Acyl-CoA-binding protein is a small helical protein that carries fatty acyl-CoA esters. The site studied here comprised helix residues V11, K12, E13, N20, L23, L24, Y27, E49, A52 and K53 and the loop from F14 to K17, as numbered in the target sequence: MTTFEEAAQKVKEFTKKPSNDELLSLYGLYKQGTDGDCNISEPWAVQVEAKAKYNAWNALKGTSKEDAKAKYVALYEQLATKYA

The binder was a nanobody with this starting sequence: QVQLQESGGGLVQPGGSLRLSCAASGFSFYFYTDSWVRQAPGEGREWVSRITGFLDSTYYADSVKGRFTIARDNVKNTLYLLMDSLKSDDTAVYYCARSFEDFDFEDDFAYWGQGTQVTVSS

In silico complex, binder last:
């Protein structure tokens, strides 16, 4: 059974880069799982990557750290079939 | 093991152009953030440009914005710096650097190349 920490490490080892949407989903779940609800200021709109990361994390507000980690692992397992 | 090797430096007149290359070997293809950093004689290292591993966003120091272009070819595992409108104060050793950036939890390591000399002289 893959732990959250093992999944995060294995994402670094993918041989193919996931889509931007898939990467943003992993990012949001990782931040929610490690830091909890989004607690940073919304970036300026001109900062497109920072804004996308913020949106992905902030959309998960209210999800417990435990649930976010479980969802991260589930997403990792789906993506590993395509990208490992 | 992992290696970064710069090339493409040389002597060029002001207003000229140059393309630097950085060949990466021994790396897996994972969300690498790649940077160009330069060091003029007697100066500290100055960050020049970055391309993120996450969404391939590009960033430039104000001193080079509009003149330099960073690009990356993931098939060739090669980083480029296209330098236009070169000025004498662009003279420096240019290094490529690579760090793994993954979801804000791990990128304390940087790998560095050996550097390539760029000289802009009138």
């Amino acid at each position: 059974m893959t732990t959250f920490e093992e999944a995060a490490q294995k994402v670094k080892e993918f041989t193919k880069k996931p889509s931007n949407d898939e990467l943003l989903s992993l990012y949001g779940l990782y931040k929610q799982g490690t830091d909890g609800d989004c607690n940073i200021s919304e970036p300026w709109a001109v900062q497109v990557e920072a804004k996308a990361k913020y949106n992905a994390w902030n959309a998960l507000k209210g999800t417990s750290k435990e649930d976010a980690k479980a969802k991260y692992v589930a997403l990792y397992e789906q993506l590993a079939t395509k990208y490992a | 093991q992992v290696q970064l090797q710069e090339s493409g430096g040389g002597l060029v007149q002001p207003g000229g152009s140059l393309r630097l290359s950085c060949a990466a070997s021994g790396f897996s293809f994972y969300f690498y953030t790649d940077s160009w950093v330069r060091q003029a004689p007697g100066e500290g290292r100055e960050w020049v440009s970055r391309i993120t591993g996450f969404l391939d966003s590009t960033y430039y120091a104000d001193s080079v914005k509009g003149r330099f272009t960073i690009a990356r070819d993931n098939v060739k595992n090669t980083l480029y710096l296209l330098m236009d409108s070169l000025k004498s104060d662009d003279t420096a050793v240019y290094y490529c650097a690579r760090s793994f950036e993954d979801f804000d939890f791990e990128d304390d390591f940087a790998y560095w190349g050996q550097g390539t000399q760029v000289t802009v002289s009138s």

All structures and effects on binding came from computation, not experiment. Residues were numbered sequentially along each chain, not by an antibody scheme. Each mutant was made from, and compared with, the best design so far, called the template.

## Mutant 1: S28->R

S28->R in CDR1 improved predicted binding and was kept. Neither serine nor arginine touched the target steadily. Binder L55 gained a contact with target L24, but nothing at the mutated position explained the benefit.

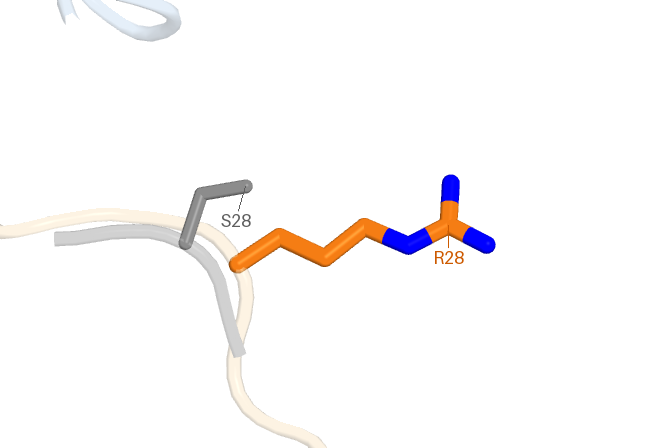
S28->R, with the old side chain gray and the new one orange; target residues, blue in other close-ups, were too distant to draw. The close-ups each come from a single predicted structure, whose polar contacts are dashed; the discussion ignores those that don't recur across predictions.

## Mutant 2: F31->Y/L55->Y

F31->Y/L55->Y was expected to hurt badly and was dropped. Binder F31 had rested against target K12 and L23, and binder L55 against target N20, L24 and E49. The mutant could not be placed reliably. Added bulk or polarity may have disturbed either patch.

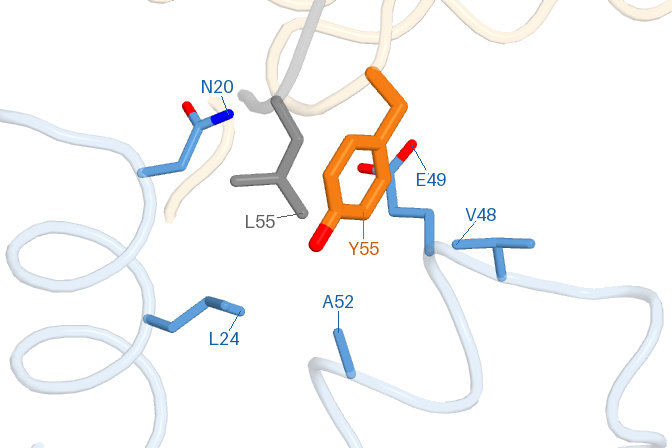
L55->Y beside target N20, L24 and E49.

## Mutant 3: F103->Y

F103->Y in CDR3 was expected to enhance affinity and entered the template. The phenylalanine had contacted target V11, L26 and Y27. The tyrosine lay against target Y27 and Y30 and hydrogen-bonded to target Y72, suggesting that its hydroxyl added a polar link while the ring still packed.

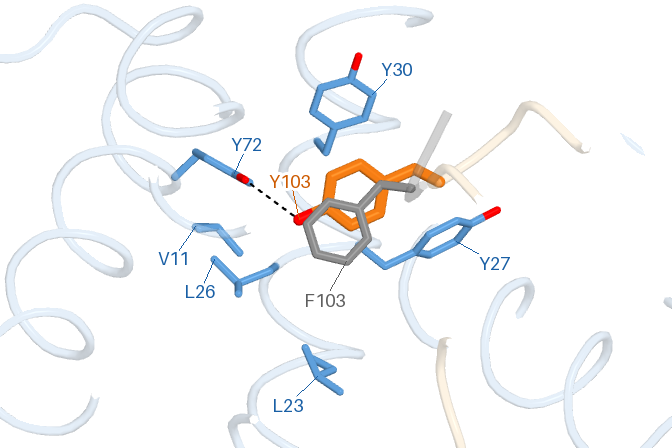
F103->Y with target V11, L26, Y27, Y30 and Y72.

## Mutant 4: F29->Q/Y30->W/F31->R/S57->T

Predicted binding improved with F29->Q/Y30->W/F31->R/S57->T, and all four were retained. Binder Y30 had only grazed target K12, whereas W30 reached target F14, K17, P18 and L23 and hydrogen-bonded to the V11 backbone. Tryptophan's broad ring and NH donor plausibly suited this spot, though no mutation was tested alone.

Binder Q29 kept target K12 but lost E13, and binder R31 gave up target V11 and L23 for a faint contact with K12. Binder T57 preserved the hydrogen bond to target E49. Binder F54 and D104 gained contacts with target E49 and Y27, respectively.

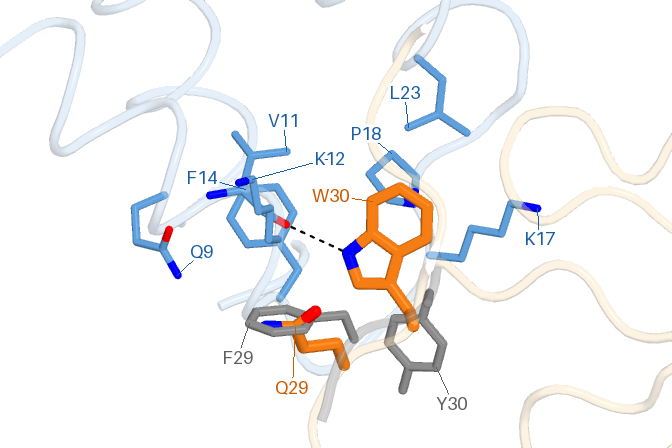
F29->Q/Y30->W among target V11, K12, F14, K17, P18 and L23.

## Mutant 5: G53->Y/F105->Y

G53->Y/F105->Y was expected to help and became the template. Binder position 53 kept its backbone hydrogen bond to target K17, and position 105 had no lasting contact before or after. Any benefit may have been indirect: binder L55 gained a backbone hydrogen bond to target N20, binder N74 met target K17, and binder E101 no longer sat near the like-charged target E49. Contacts from binder Q29 to target K12 and binder W30 to target P18 were lost.

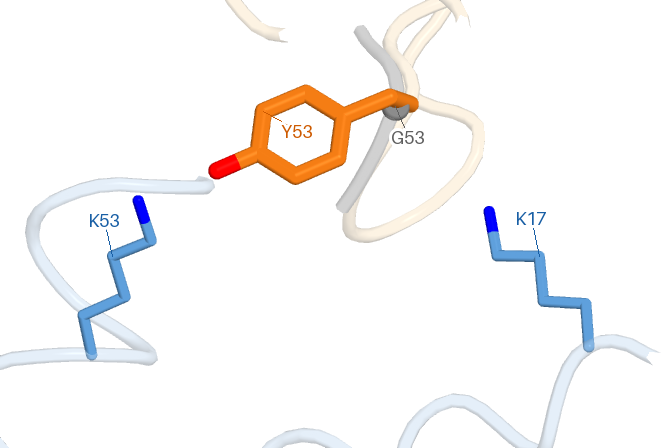
G53->Y near target K17 and K53.

## Mutant 6: F54->I

F54->I in CDR2 sharply reduced predicted binding and was discarded. The phenylalanine had nestled among target L23, Y27 and K53, its backbone bonded to target K17. Isoleucine gave no dependable pose. Since both are hydrophobic, the site probably favored the larger, flat ring.

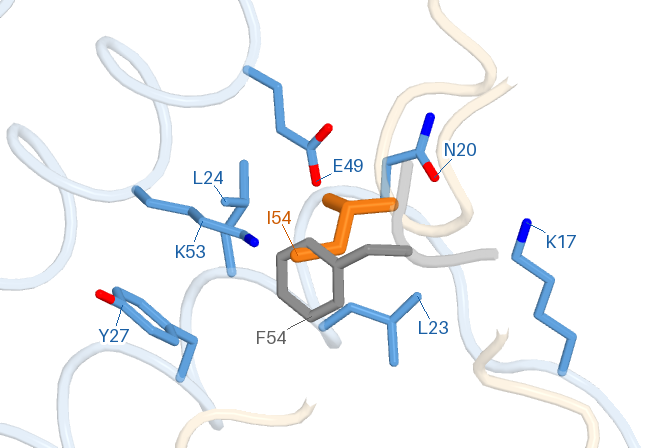
F54->I with target K17, L23, Y27 and K53.

## Mutant 7: Y53->E/F54->Q

Y53->E/F54->Q was expected to reduce affinity greatly, so the template stood. Both binder positions had made backbone hydrogen bonds to target K17, but the mutant's placement was uncertain. Replacing the F54 ring with a polar amide was a likely cause, although the glutamate may have contributed.

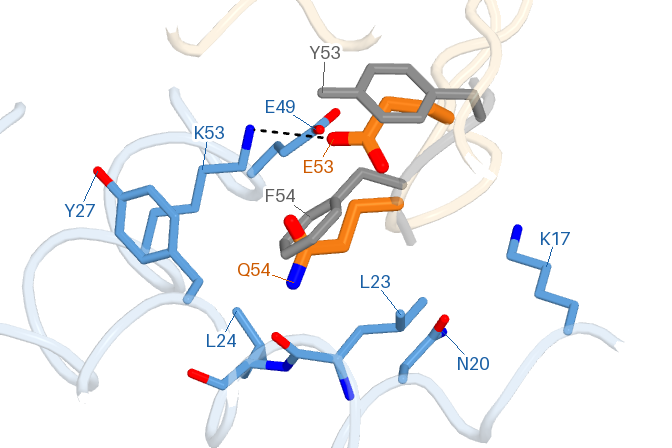
Y53->E/F54->Q beside target K17, L23, Y27 and K53.

## Mutant 8: R28->N/Y53->S/F54->I/A110->D

With R28->N/Y53->S/F54->I/A110->D, predicted binding fell steeply, and none was kept. Binder R28 had only brushed target F14, and binder A110 had no stable partner. No reliable complex emerged. F54->I, already damaging alone, could have accounted for this, leaving the other three hard to judge.

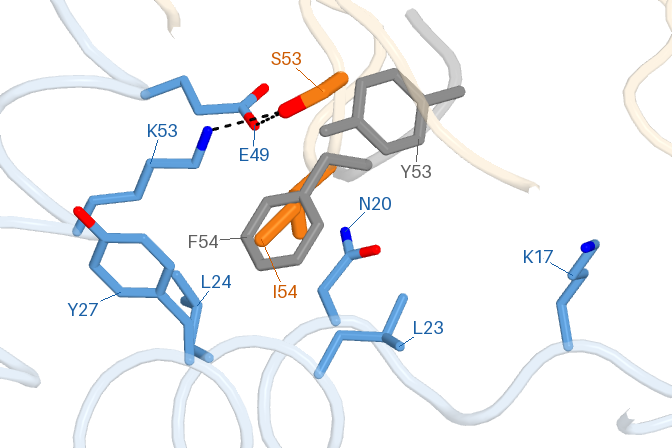
Y53->S/F54->I near target K17, L23, Y27 and K53.

## Mutant 9: E106->S

E106->S left predicted binding essentially unchanged and was not adopted. Neither side chain at this CDR3 position engaged the target consistently, which fitted the neutral result.

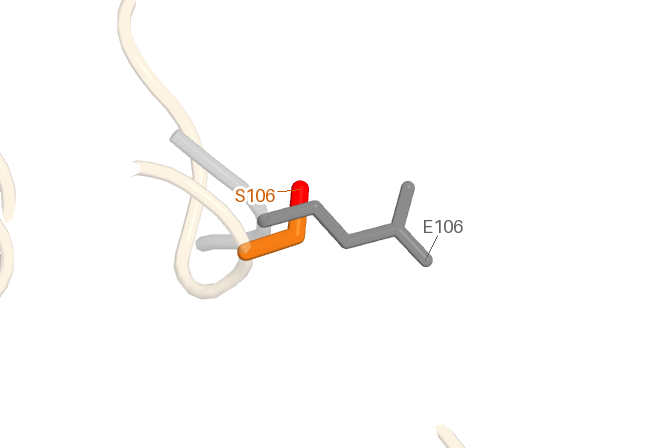
E106->S, with no target residue near enough to draw.

## Mutant 10: Q29->F/D108->E

Q29->F/D108->E improved predicted binding and was carried forward. Binder Q29 had scarcely reached target K12, while the restored phenylalanine lay against target E13. Binder position 108 still lacked a steady contact. The new packing was a plausible explanation, but the two mutations were not separated.

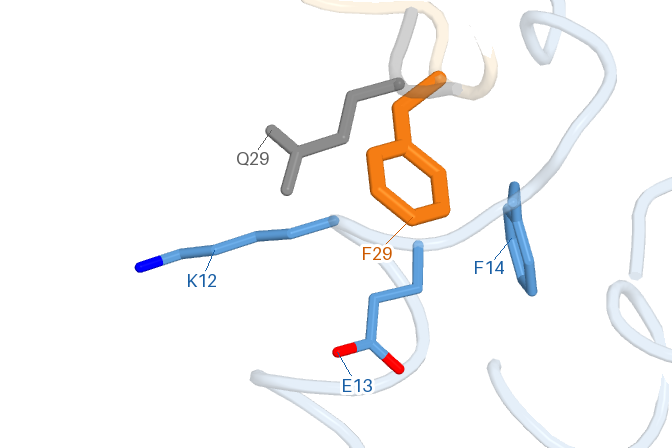
Q29->F alongside target K12, E13 and F14.

## Mutant 11: R31->S/Y53->N/F54->V/T57->R

R31->S/Y53->N/F54->V/T57->R was expected to hurt severely and was set aside. In a shifted pose, binder S31 still met target K12, binder N53 bonded to target K53, and binder V54 touched several residues but missed target Y27. Binder R57 traded the hydrogen bond to target E49 for contact with V48.

Hydrogen bonds from binder W30 and L55 to target V11 and N20 also disappeared. New contacts, including a backbone bond between binder R28 and target K12, apparently did not compensate.

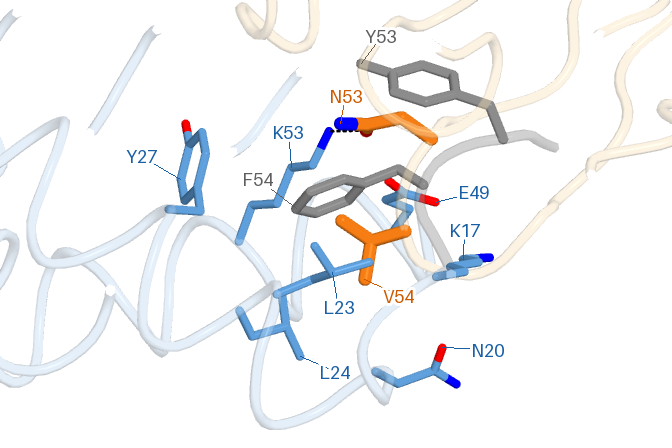
Y53->N/F54->V among target K17, L23, Y27, E49 and K53.

## Mutant 12: R31->L/T57->S

Predicted binding was much reduced by R31->L/T57->S, which was not retained. Binder L31 still touched target K12, and binder S57 still bonded to target E49, so local contacts explained little. The pose shifted, however: binder F54 gained target L24, while binder L55 lost its backbone bond to target N20, a possible cost.

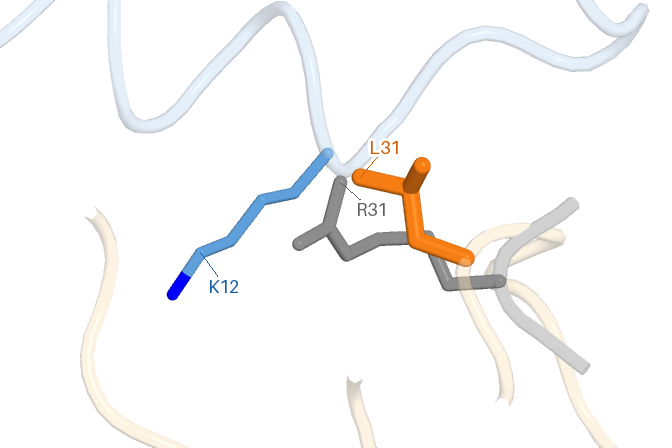
R31->L next to target K12.

## Mutant 13: R28->S/F29->K

R28->S/F29->K was expected to reduce affinity and was dropped. Binder position 28 skimmed target F14 and T15 either way. Binder K29 lost the ring's contact with target E13 and only grazed K12 and F14. That loss, or reversal of the earlier S28->R, may have been responsible.

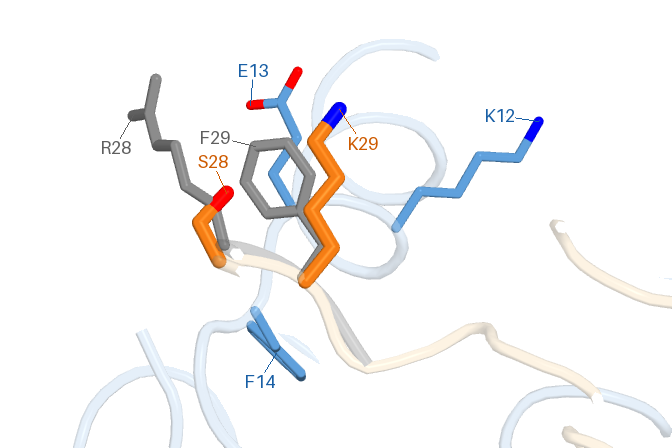
R28->S/F29->K with target K12, E13 and F14.

## Mutant 14: Y53->R/D56->L

Y53->R/D56->L greatly reduced predicted binding, leaving the template in place. Binder D56 had formed a salt bridge with target K17, which also bonded to the backbone of binder Y53. The mutant had no trustworthy pose. Removing an acid and adding a positive charge near that lysine was probably unfavorable.

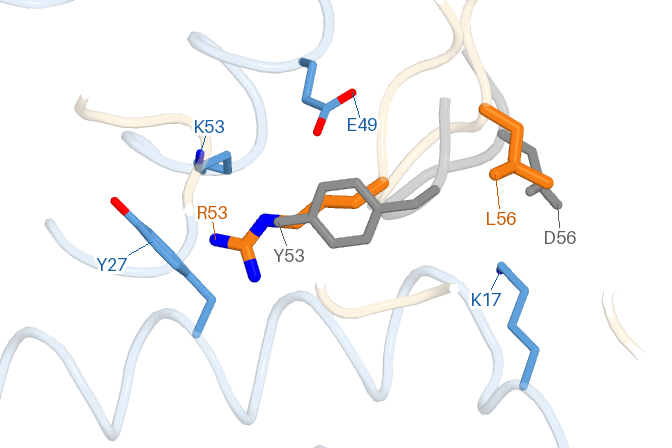
Y53->R/D56->L near target K17, Y27, E49 and K53.

## Mutant 15: W30->Q/L55->V

W30->Q/L55->V was expected to hurt substantially and was discarded. Binder W30 had spanned target F14, K17 and L23, and binder L55 had covered target N20, L24 and E49. No convincing complex was found, perhaps because the smaller side chains left these surfaces uncovered.

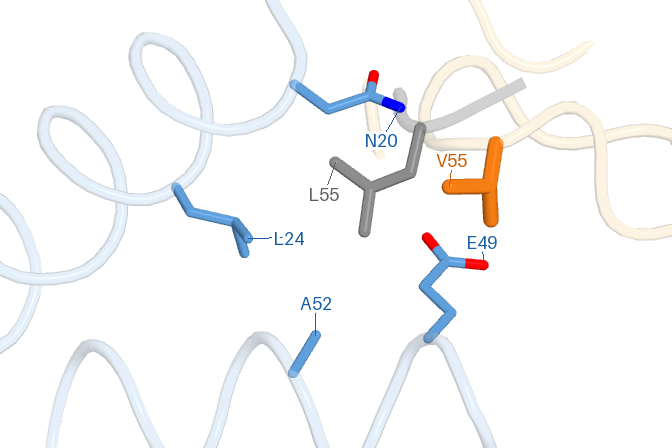
L55->V beside target N20, L24, E49 and A52.

## Mutant 16: Y53->S/F54->I

For Y53->S/F54->I, predicted binding was strongly reduced, and the template was kept. Binder Y53 had bonded to target K17 through its backbone, and binder F54 had packed among target L23, Y27, E49 and K53. As in every mutant carrying F54->I, the pose was uncertain, again pointing to the missing ring.

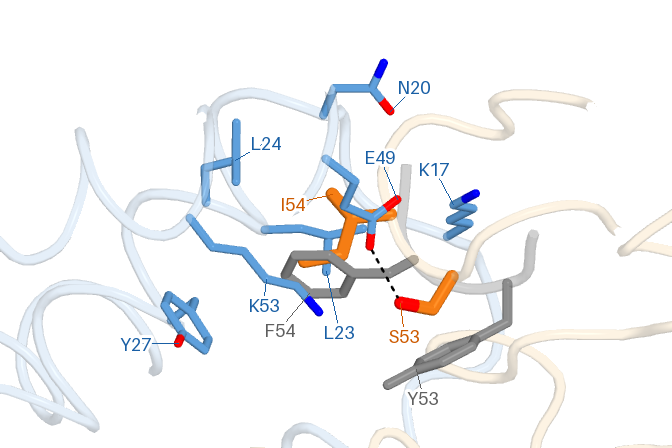
Y53->S/F54->I with target K17, L23, Y27, E49 and K53.

## What the predictions favored

Mutant 10 was the best design, with predicted binding far better than at the start. Its net mutations were S28->R/Y30->W/F31->R/G53->Y/S57->T/F103->Y/F105->Y/D108->E, and its interface was modelled with confidence.

Final sequence: QVQLQESGGGLVQPGGSLRLSCAASGFRFWRYTDSWVRQAPGEGREWVSRITYFLDTTYYADSVKGRFTIARDNVKNTLYLLMDSLKSDDTAVYYCARSFEDYDYEDEFAYWGQGTQVTVSS

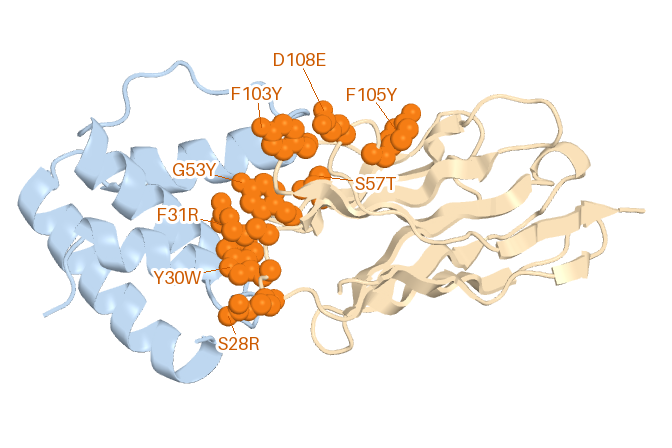
The final complex, with the target pale blue, the binder pale orange and side chains differing from the start as orange spheres.

CDR1 and CDR2 carried the modelled interface. The clearest preference was for phenylalanine at binder position 54, against target L23 and Y27. Combined mutations also pointed to large rings at binder 29 and 30, leucine at 55, and an acid at 56 facing target K17. Small hydroxyl side chains at binder 52 and 57 bonded to target E49. Binder R28 and Y103 each improved predicted binding alone, although neither was among the final steady contacts.

The predictions argued against replacing binder F54 with aliphatic or polar residues and, less directly, against shrinking W30, resizing L55, replacing R31 or removing the charge of D56.